# An antibody Fv against the exodeoxyribonuclease 7 small subunit

The target is the exodeoxyribonuclease 7 small subunit from Chloroflexota.

Target sequence: MATQALDNLTFEEAYAQLETIVGKLEGSNLALDESLALFEQGQALAAYCQKLLEGAELRVTQLTGDTSGFQALDE

Starting Fv, numbered sequentially along each chain: VH: EVQLVESGGGLVQPGGSLRLSCAASGFTFSNYNMNWVRQAPGKGLEWVSWISKSGGAAYYADSVKGRFTISRDNAKNSLSLQMNSLRDEDTAVYYCARLDFSRNPGDADVWGQGTTVTVSS VL: DIQMTQSPSSVSASVGDRVTITCRASQGVLSFLAWYQQKPGKAPKFLIYAASNLASGVPSRFSGSGSGTDFTLTISSLQPEDFATYYCLQDHWVRLTFGGGTKVEIK

The predicted pose of the binder on its target:
Amino acid sequence: MATQALDNLTFEEAYAQLETIVGKLEGSNLALDESLALFEQGQALAAYCQKLLEGAELRVTQLTGDTSGFQALDE
Amino acid sequence: EVQLVESGGGLVQPGGSLRLSCAASGFTFSNYNMNWVRQAPGKGLEWVSWISKSGGAAYYADSVKGRFTISRDNAKNSLSLQMNSLRDEDTAVYYCARLDFSRNPGDADVWGQGTTVTVSS
Amino acid sequence: DIQMTQSPSSVSASVGDRVTITCRASQGVLSFLAWYQQKPGKAPKFLIYAASNLASGVPSRFSGSGSGTDFTLTISSLQPEDFATYYCLQDHWVRLTFGGGTKVEIK
Repeated sequence: MATQALDNLTFEEAYAQLETIVGKLEGSNLALDESLALFEQGQALAAYCQKLLEGAELRVTQLTGDTSGFQALDE
Repeated sequence: EVQLVESGGGLVQPGGSLRLSCAASGFTFSNYNMNWVRQAPGKGLEWVSWISKSGGAAYYADSVKGRFTISRDNAKNSLSLQMNSLRDEDTAVYYCARLDFSRNPGDADVWGQGTTVTVSS
Repeated sequence: DIQMTQSPSSVSASVGDRVTITCRASQGVLSFLAWYQQKPGKAPKFLIYAASNLASGVPSRFSGSGSGTDFTLTISSLQPEDFATYYCLQDHWVRLTFGGGTKVEIK
């Protein structure tokens, strides 16, 4: 992957980066500015991951809505 | 004191498989993410893979994804790299490395001496 | 993946010279950048972590600077043992990336 802008990441890539950020915030001796930058990046990645999940849920709902009466799949 | 020792390199035909091992000593192995880095003859360093402290997560360079599997055994202080579907371009010295992401004093990077993998028809 | 563009690819220098090597990341890596020295037939040697901190036992003639995307390794007065290849590594992003290397050789 040549570029890691958020809009080009798969869910798995975005989640992996988020996990790395969390690990650094928990285990690293960081300056305040760097901690804030990591936290902000983590919030953006979490929102992006949530956006991707909401899109998947909408697609599942559309498929199950076509079969009428059946509940959405457990996630 | 702190040591990483690679083994398992050798000559293999394209399409073949090879398993590398790395023995760690002199530090609490389970406290660190671990890495494989390779260097083709006359070329620069290329990161291959890293695995989390617990072994619960692993990440790969695109060039090896789907063919290589990193694993660790924290009880034996060992790191492994299973290499399948080997290609000519996988020919390299493979290093086991503890690459420090933290800024804690005393958490220096540690590299092994490397093991040579040659993939040749 | 983040590209790490290292320059120059090689430099010819004399003992006592000041040598400057640069590393540019295609996206920000904060200060998560390390520098390594490698001599032929040897594993890389850790020089600098977190962009500017000297690893234990590294001579004070080595220094690192930068943050974000632009980083510099400087050798203030080159010594005979400093002729080697130097690599930067970013470890901010989940897939790590080395620079292409800079060979420092005797003039």

Every structure and outcome here is a computed prediction, not a laboratory measurement.

## The heavy-chain CDR3

Trial 1 makes heavy-chain R103N, replacing an arginine that has no consistent contact with the target. The edit seems, by prediction, to diminish affinity. The variant cannot be placed reliably on the target, so there are no contacts to explain the loss. The starting design remains the incumbent, the best design so far and the basis of the next trial.

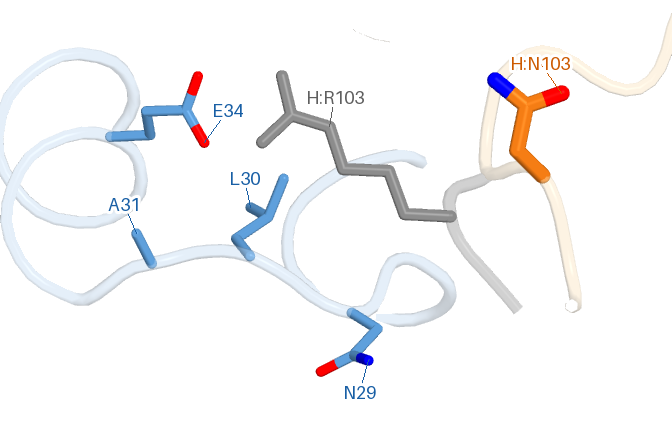
Heavy-chain R103N is overlaid on the earlier pose, with the old side chain gray, the new one orange, and target Asn29, Leu30, Ala31 and Glu34 blue. Each close-up shows one of several predicted models, with close polar atoms joined by dashes; only those that persist from model to model count as bonds in the text.

Trial 2 changes the same unengaged arginine with heavy-chain R103S. This leaves the binder's modelled hold on the target about as it was. Serine only grazes target Thr20, Gly23 and Lys24, probably too lightly to matter, and the incumbent keeps its arginine.

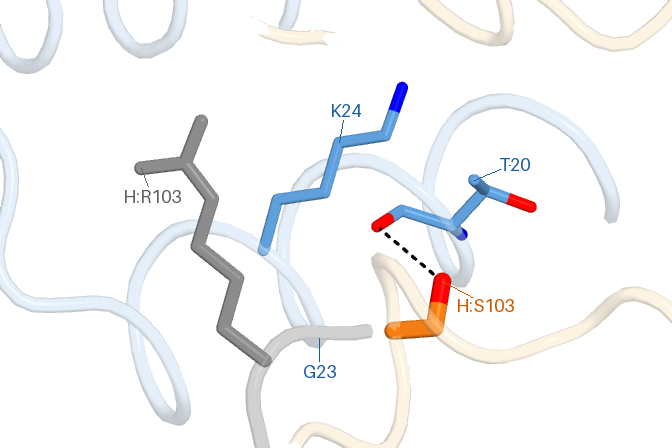
Heavy-chain R103S is shown near target Thr20, Gly23 and Lys24, with the old binder overlaid on the new pose.

## The light-chain CDR3 and surrounding loops

Trial 3 makes light-chain H92Y. The histidine hydrogen-bonds to target Gln41 and, through its backbone, to target Gln17 and Lys24. The computed verdict is a gain, and the edit is carried forward. Tyrosine keeps all these bonds, while its neighbour, light-chain Trp93, now reaches target Leu9. The larger ring may help settle the loop against the target.

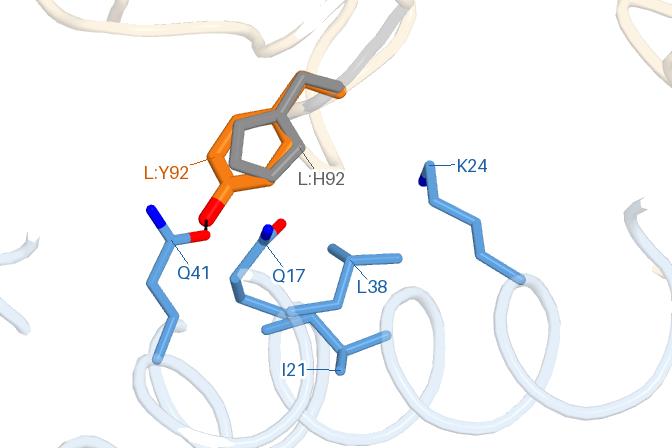
Light-chain H92Y is shown with target Gln17, Ile21, Lys24, Leu38 and Gln41.

Trial 4 combines heavy-chain A58T and F101L with light-chain V94L. Neither heavy-chain residue has a regular partner, whereas the valine lies against target Ala16, Gln17 and Thr20, its backbone bonded to Gln17. All told, the variant is predicted to bind far more strongly, and it becomes the incumbent.

Light-chain Leu94 retains the backbone bond and the packing on target Ala16 and Thr20. Heavy-chain Thr58 skims target Glu12 and Ala16, and heavy-chain Leu101 finds no partner. Elsewhere, heavy-chain Ala57 and Tyr59 settle on target Ala16 and Gln17 respectively, and heavy-chain Lys65 forms a salt bridge with target Glu13. Light-chain Tyr92 loses its backbone bond to target Gln17, and light-chain Trp93 leaves target Leu9. Recruiting the heavy chain plausibly outweighs these losses, but no single edit can take the credit.

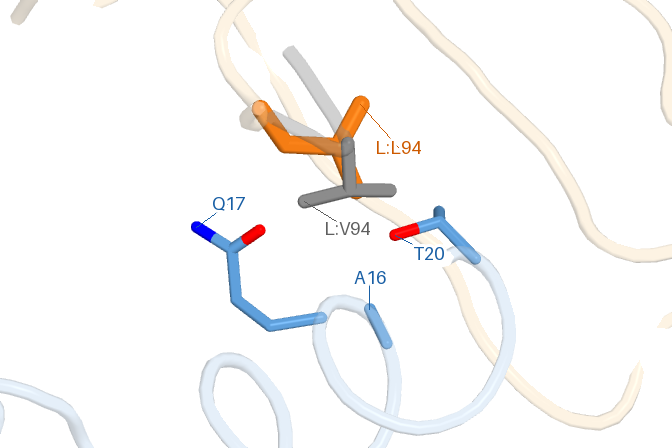
Light-chain V94L is shown with target Ala16, Gln17 and Thr20.

Trial 5 joins heavy-chain R103Q and N104P to light-chain W93F. In this incumbent, the arginine rests on target Ser28, Asn29 and Leu30, bonds to the Asn29 backbone and forms a salt bridge with target Glu34. The asparagine brushes target Gly27, and the tryptophan spans target Gln4, Leu6, Gln17, Gln41 and Leu45. Carrying these edits, the binder is expected to be far weaker than the incumbent.

The glutamine only skims target Gly23 and Gly27, the proline has no lasting contact, and the phenylalanine keeps only target Gln4. Heavy-chain Tyr59 also loses its packing. The damage may come from several places at once.

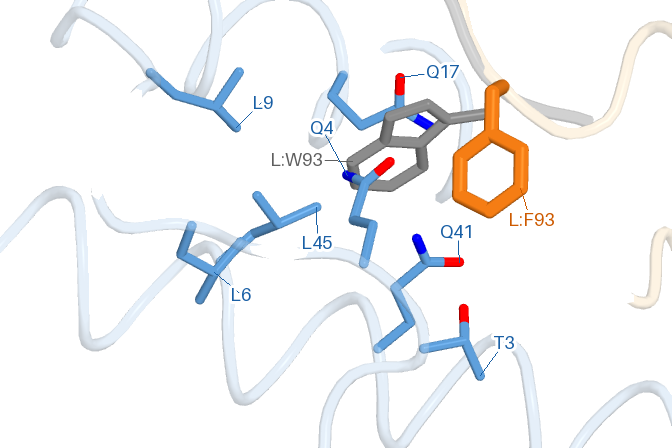
Light-chain W93F is shown with target Thr3, Gln4, Leu6, Leu9, Gln17, Gln41 and Leu45.

Trial 6 makes heavy-chain T58I and R103F with light-chain S31T. Beforehand, the threonine grazes target Glu12 and Ala16, the arginine engages the target's Ser28 to Leu30 loop and Glu34, and the serine bonds to that glutamate through both backbone and side chain. The computed call is far worse.

Isoleucine makes no sustained contact, phenylalanine rests on target Gly23, and light-chain Thr31 keeps only the side-chain bond. A poorer grip on target Glu34 is a plausible cause, though the edits are not separated.

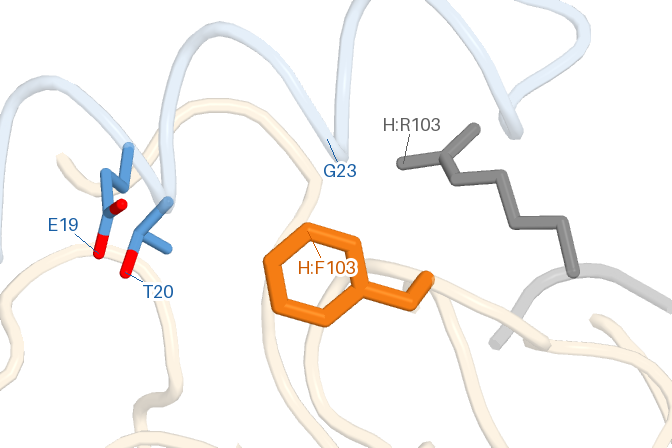
Heavy-chain R103F is shown near target Glu19, Thr20 and Gly23, with the old binder overlaid on the new pose.

Trial 7 makes heavy-chain N104D, adding a negative charge where asparagine brushes target Gly27. The edit seems to leave predicted affinity intact and is not retained. Aspartate only skims target Ser28 and Asn29, so its charge apparently finds nothing to pair with.

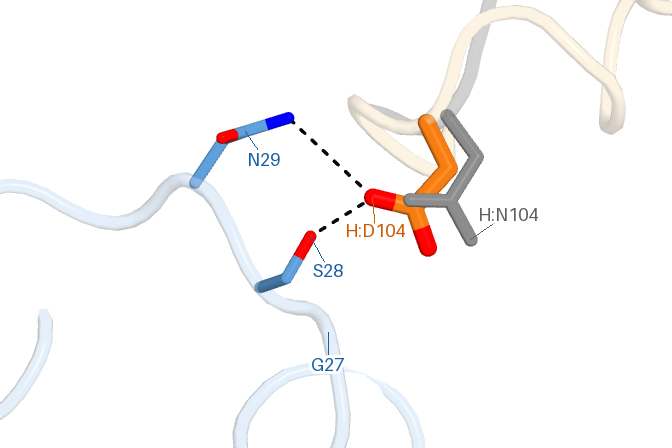
Heavy-chain N104D is shown with target Gly27, Ser28 and Asn29.

Trial 8 combines heavy-chain A57Y with light-chain D91W and L94T. The alanine sits against target Tyr15 and Ala16, and the aspartate's backbone bonds to target Lys24. The leucine covers target Ala16 and Thr20, its backbone bonded to target Gln17. These edits leave the modelled hold far looser than the incumbent's.

No trustworthy pose emerges. Two bulky rings might crowd the interface, and threonine offers less nonpolar surface than leucine, but both explanations are conjecture.

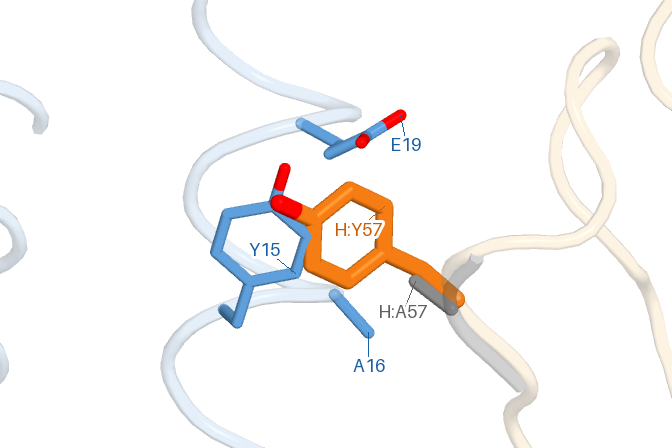
Heavy-chain A57Y is overlaid on the earlier pose beside target Tyr15, Ala16 and Glu19.

## Light-chain position 93

Trial 9 makes light-chain W93H alone, replacing the indole that spans target Gln4, Leu6, Gln17, Gln41 and Leu45. The predicted verdict is a large loss. Histidine holds none of these contacts. Heavy-chain Tyr59 trades its packing on target Ala16 and Gln17 for a hydrogen bond to the latter. A small, polar ring probably cannot cover this broad patch of leucines and glutamines.

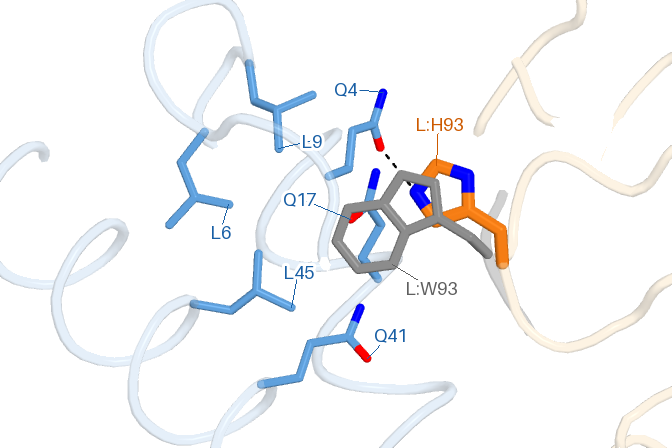
Light-chain W93H is shown with target Gln4, Leu6, Leu9, Gln17, Gln41 and Leu45.

Trial 10 makes heavy-chain S54N and A108S, at positions without regular target contact, and light-chain W93F on that same patch. All told, the variant binds more weakly in the prediction. The new heavy-chain residues remain unengaged, and phenylalanine retains only target Gln17 and Gln41. Light-chain Gln27 and Tyr92 both let go of target Gln4. The contacts cast suspicion on the smaller ring, although this trial does not isolate it.

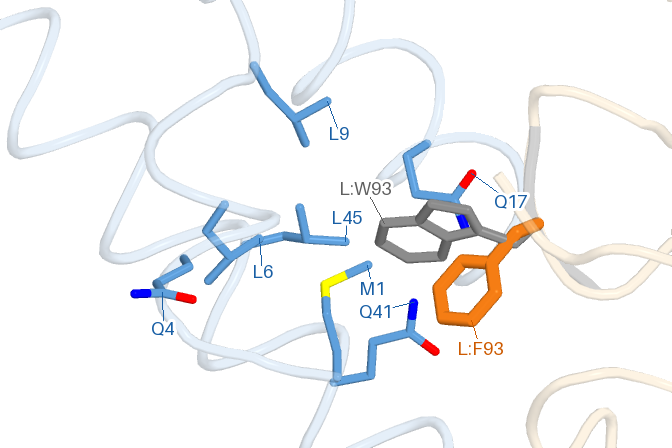
Light-chain W93F is shown with target Met1, Gln4, Leu6, Leu9, Gln17, Gln41 and Leu45.

Trial 11 makes light-chain W93F by itself, starting from the same tryptophan contacts. Carrying it, the binder is predicted to be weaker than the incumbent. Phenylalanine again keeps target Gln17 and Gln41 but misses Gln4, Leu6 and Leu45, so this edit could account for the previous result. Tryptophan ranks above phenylalanine, and histidine fares worst, suggesting that both ring size and nonpolar surface count.

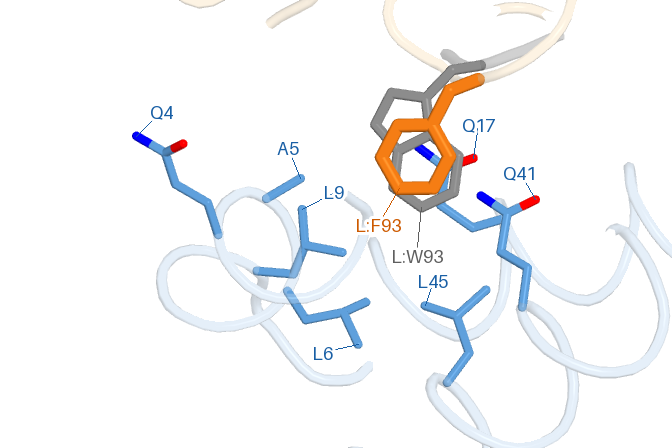
Light-chain W93F is shown with target Gln4, Ala5, Leu6, Leu9, Gln17, Gln41 and Leu45.

## The heavy-chain side of the interface

Trial 12 makes heavy-chain L101F, restoring the original residue where leucine has no consistent partner. The computed call is no real difference, so leucine stays. Phenylalanine now lies against target Thr20 and Lys24, without evident benefit. The gain in trial 4 therefore probably owes more to heavy-chain A58T, light-chain V94L or both.

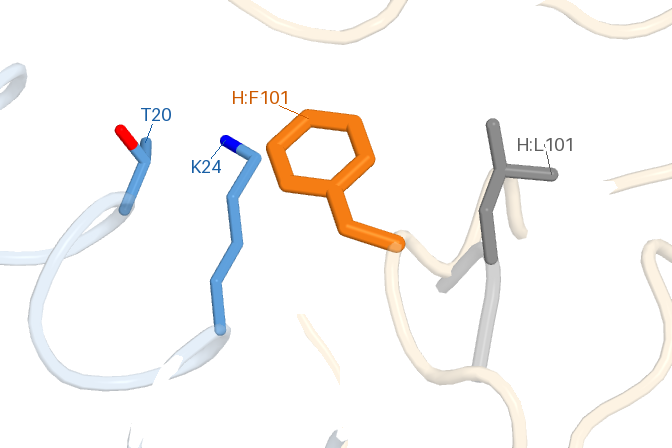
Heavy-chain L101F is shown with target Thr20 and Lys24.

Trial 13 makes heavy-chain A57K, where alanine meets target Tyr15 and Ala16. The edit seems to leave modelled affinity intact, and the incumbent stands. Lysine preserves that packing and adds a salt bridge to target Glu19, while heavy-chain Ser102 gains hydrogen bonds to target Gly23 and Ser28. The cost of desolvating and immobilizing a lysine may cancel the benefit.

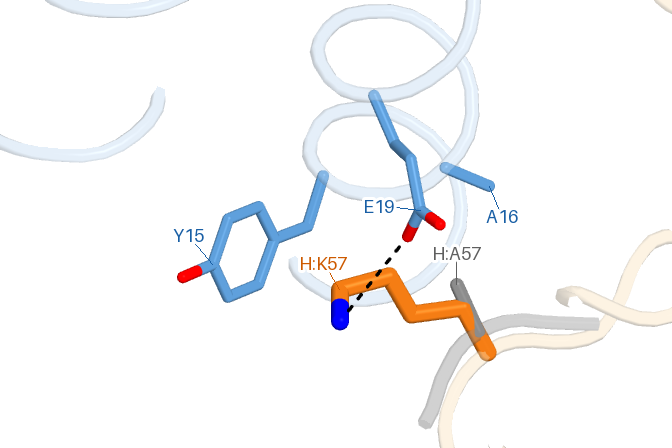
Heavy-chain A57K is shown with target Tyr15, Ala16 and Glu19.

## Along the light-chain CDR3

Trial 14 makes light-chain R95P, replacing an arginine in glancing contact with target Glu13. The edit leaves the predicted hold tighter, and this variant becomes the incumbent. Proline has no regular target contact, but adjacent light-chain Leu94 gains packing against target Gln17. Because proline restricts the backbone, it may stabilize the loop in a shape that suits the target.

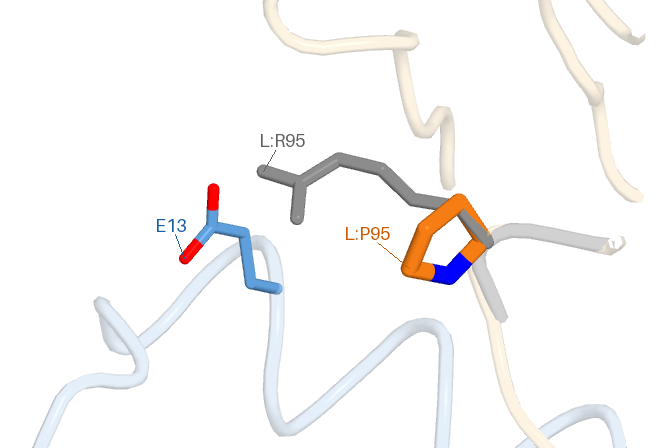
Light-chain R95P is shown with target Glu13.

Trial 15 makes light-chain Y92V. The tyrosine rests against target Gln4 and Leu38, with a backbone bond to target Lys24. The computed verdict is a loss. Valine instead leans on that lysine and bonds through its backbone to target Gln17. Light-chain Trp93 loses target Leu6, light-chain Leu94 loses its packing on target Gln17, and heavy-chain Trp50 leaves target Thr20. The short, branched side chain probably shifts the loop, and a new salt bridge from light-chain Asp91 to target Lys24 does not compensate.

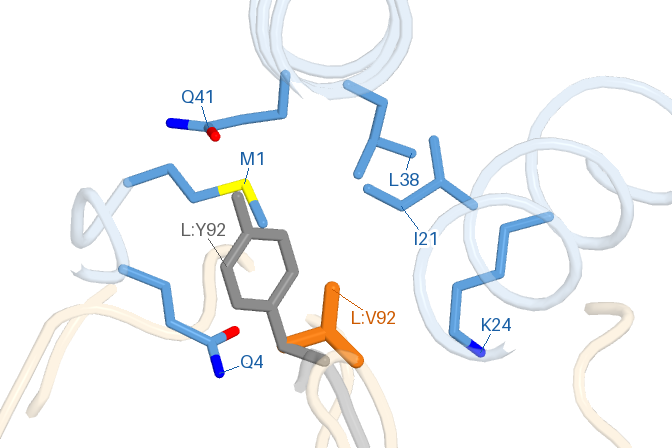
Light-chain Y92V is shown with target Met1, Gln4, Ile21, Lys24, Leu38 and Gln41.

Trial 16 combines heavy-chain R103K with light-chain W93F and L94P. The arginine now only brushes target Gly27 and Ser28, the tryptophan covers its usual patch, and the leucine lies on target Ala16, Gln17 and Thr20. All told, the variant is expected to bind more weakly.

Lysine forms a salt bridge with target Glu34. Phenylalanine meets target Gln17, Thr20, Ile21 and Gln41 but misses Gln4, Leu6 and Leu45. Proline keeps the backbone bond to target Gln17 but gives up target Ala16. The loss resembles that of W93F alone, though the other edits may contribute.

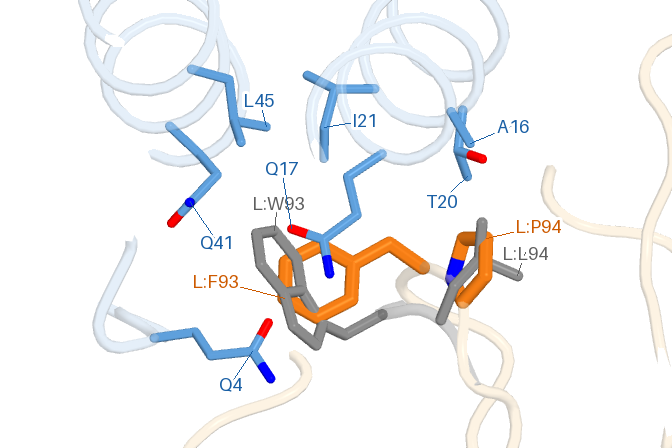
Light-chain W93F and L94P are shown with target Gln4, Ala16, Gln17, Thr20, Ile21, Gln41 and Leu45.

## The heavy-chain CDR2

Trial 17 makes heavy-chain G56T, where glycine just reaches target Tyr15. Carrying it, the binder is predicted to be about as strong as the incumbent, which stays in place. Threonine only grazes target Tyr15 and Glu19, suggesting an edge position with room for a side chain but little to grip.

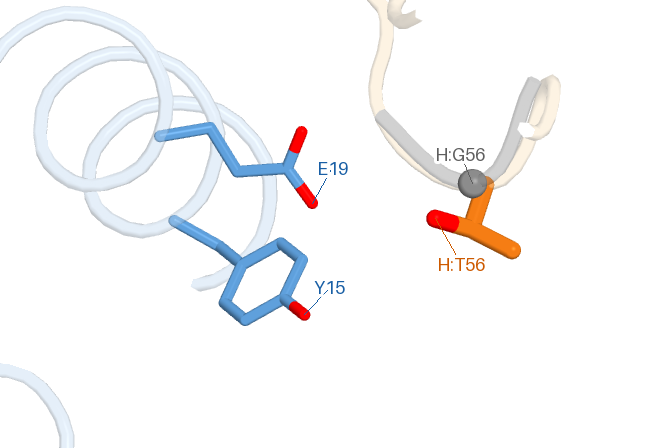
Heavy-chain G56T is shown with target Tyr15 and Glu19.

## The whole interface

The best design is the trial 14 variant, carrying heavy-chain A58T and F101L and light-chain H92Y, V94L and R95P. It is predicted to bind far better than the start, and its interface is modelled with confidence.

Final sequence: VH: EVQLVESGGGLVQPGGSLRLSCAASGFTFSNYNMNWVRQAPGKGLEWVSWISKSGGATYYADSVKGRFTISRDNAKNSLSLQMNSLRDEDTAVYYCARLDLSRNPGDADVWGQGTTVTVSS VL: DIQMTQSPSSVSASVGDRVTITCRASQGVLSFLAWYQQKPGKAPKFLIYAASNLASGVPSRFSGSGSGTDFTLTISSLQPEDFATYYCLQDYWLPLTFGGGTKVEIK

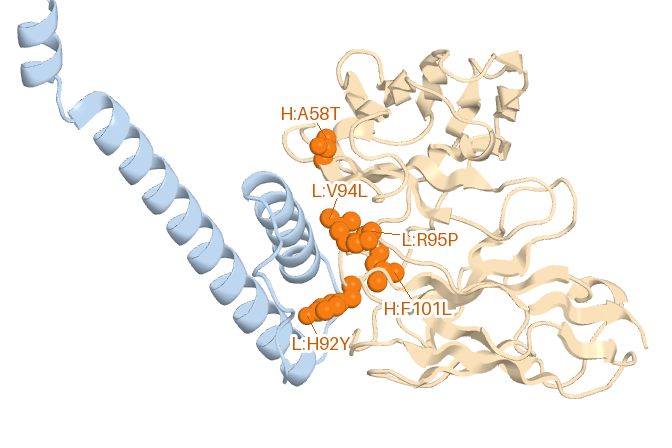
The final complex shows the target in pale blue, the binder in pale orange, and side chains that differ from the start as orange spheres.

The predictions favor an interface built around the light-chain CDR3. In that loop, they prefer tryptophan at position 93, broad enough to span target Gln4, Leu6, Gln17, Gln41 and Leu45, and tyrosine at 92, against target Gln4 and Leu38. Leucine at 94 fits over target Ala16, Gln17 and Thr20, though its benefit is never isolated. Proline at 95 probably supports the loop, whose backbone bonds to target Gln17 and Lys24.

Around this core, light-chain Leu30 and Phe32 supply nonpolar packing on target Leu38, and light-chain Ser31 hydrogen-bonds to target Glu34. Heavy-chain Trp50, Ala57 and Tyr59 surround target Ala16, while heavy-chain Lys65 pairs with target Glu13. Most of these positions are untested, so their roles rest on the modelled contacts.

The predictions argue against smaller side chains at light-chain positions 92 and 93. They show no benefit from the single edits tried at heavy-chain positions 56, 57, 101, 103 and 104, even when a salt bridge appears. What they favor most is broad aromatic packing from a well-shaped light-chain loop, with the heavy chain seated alongside it.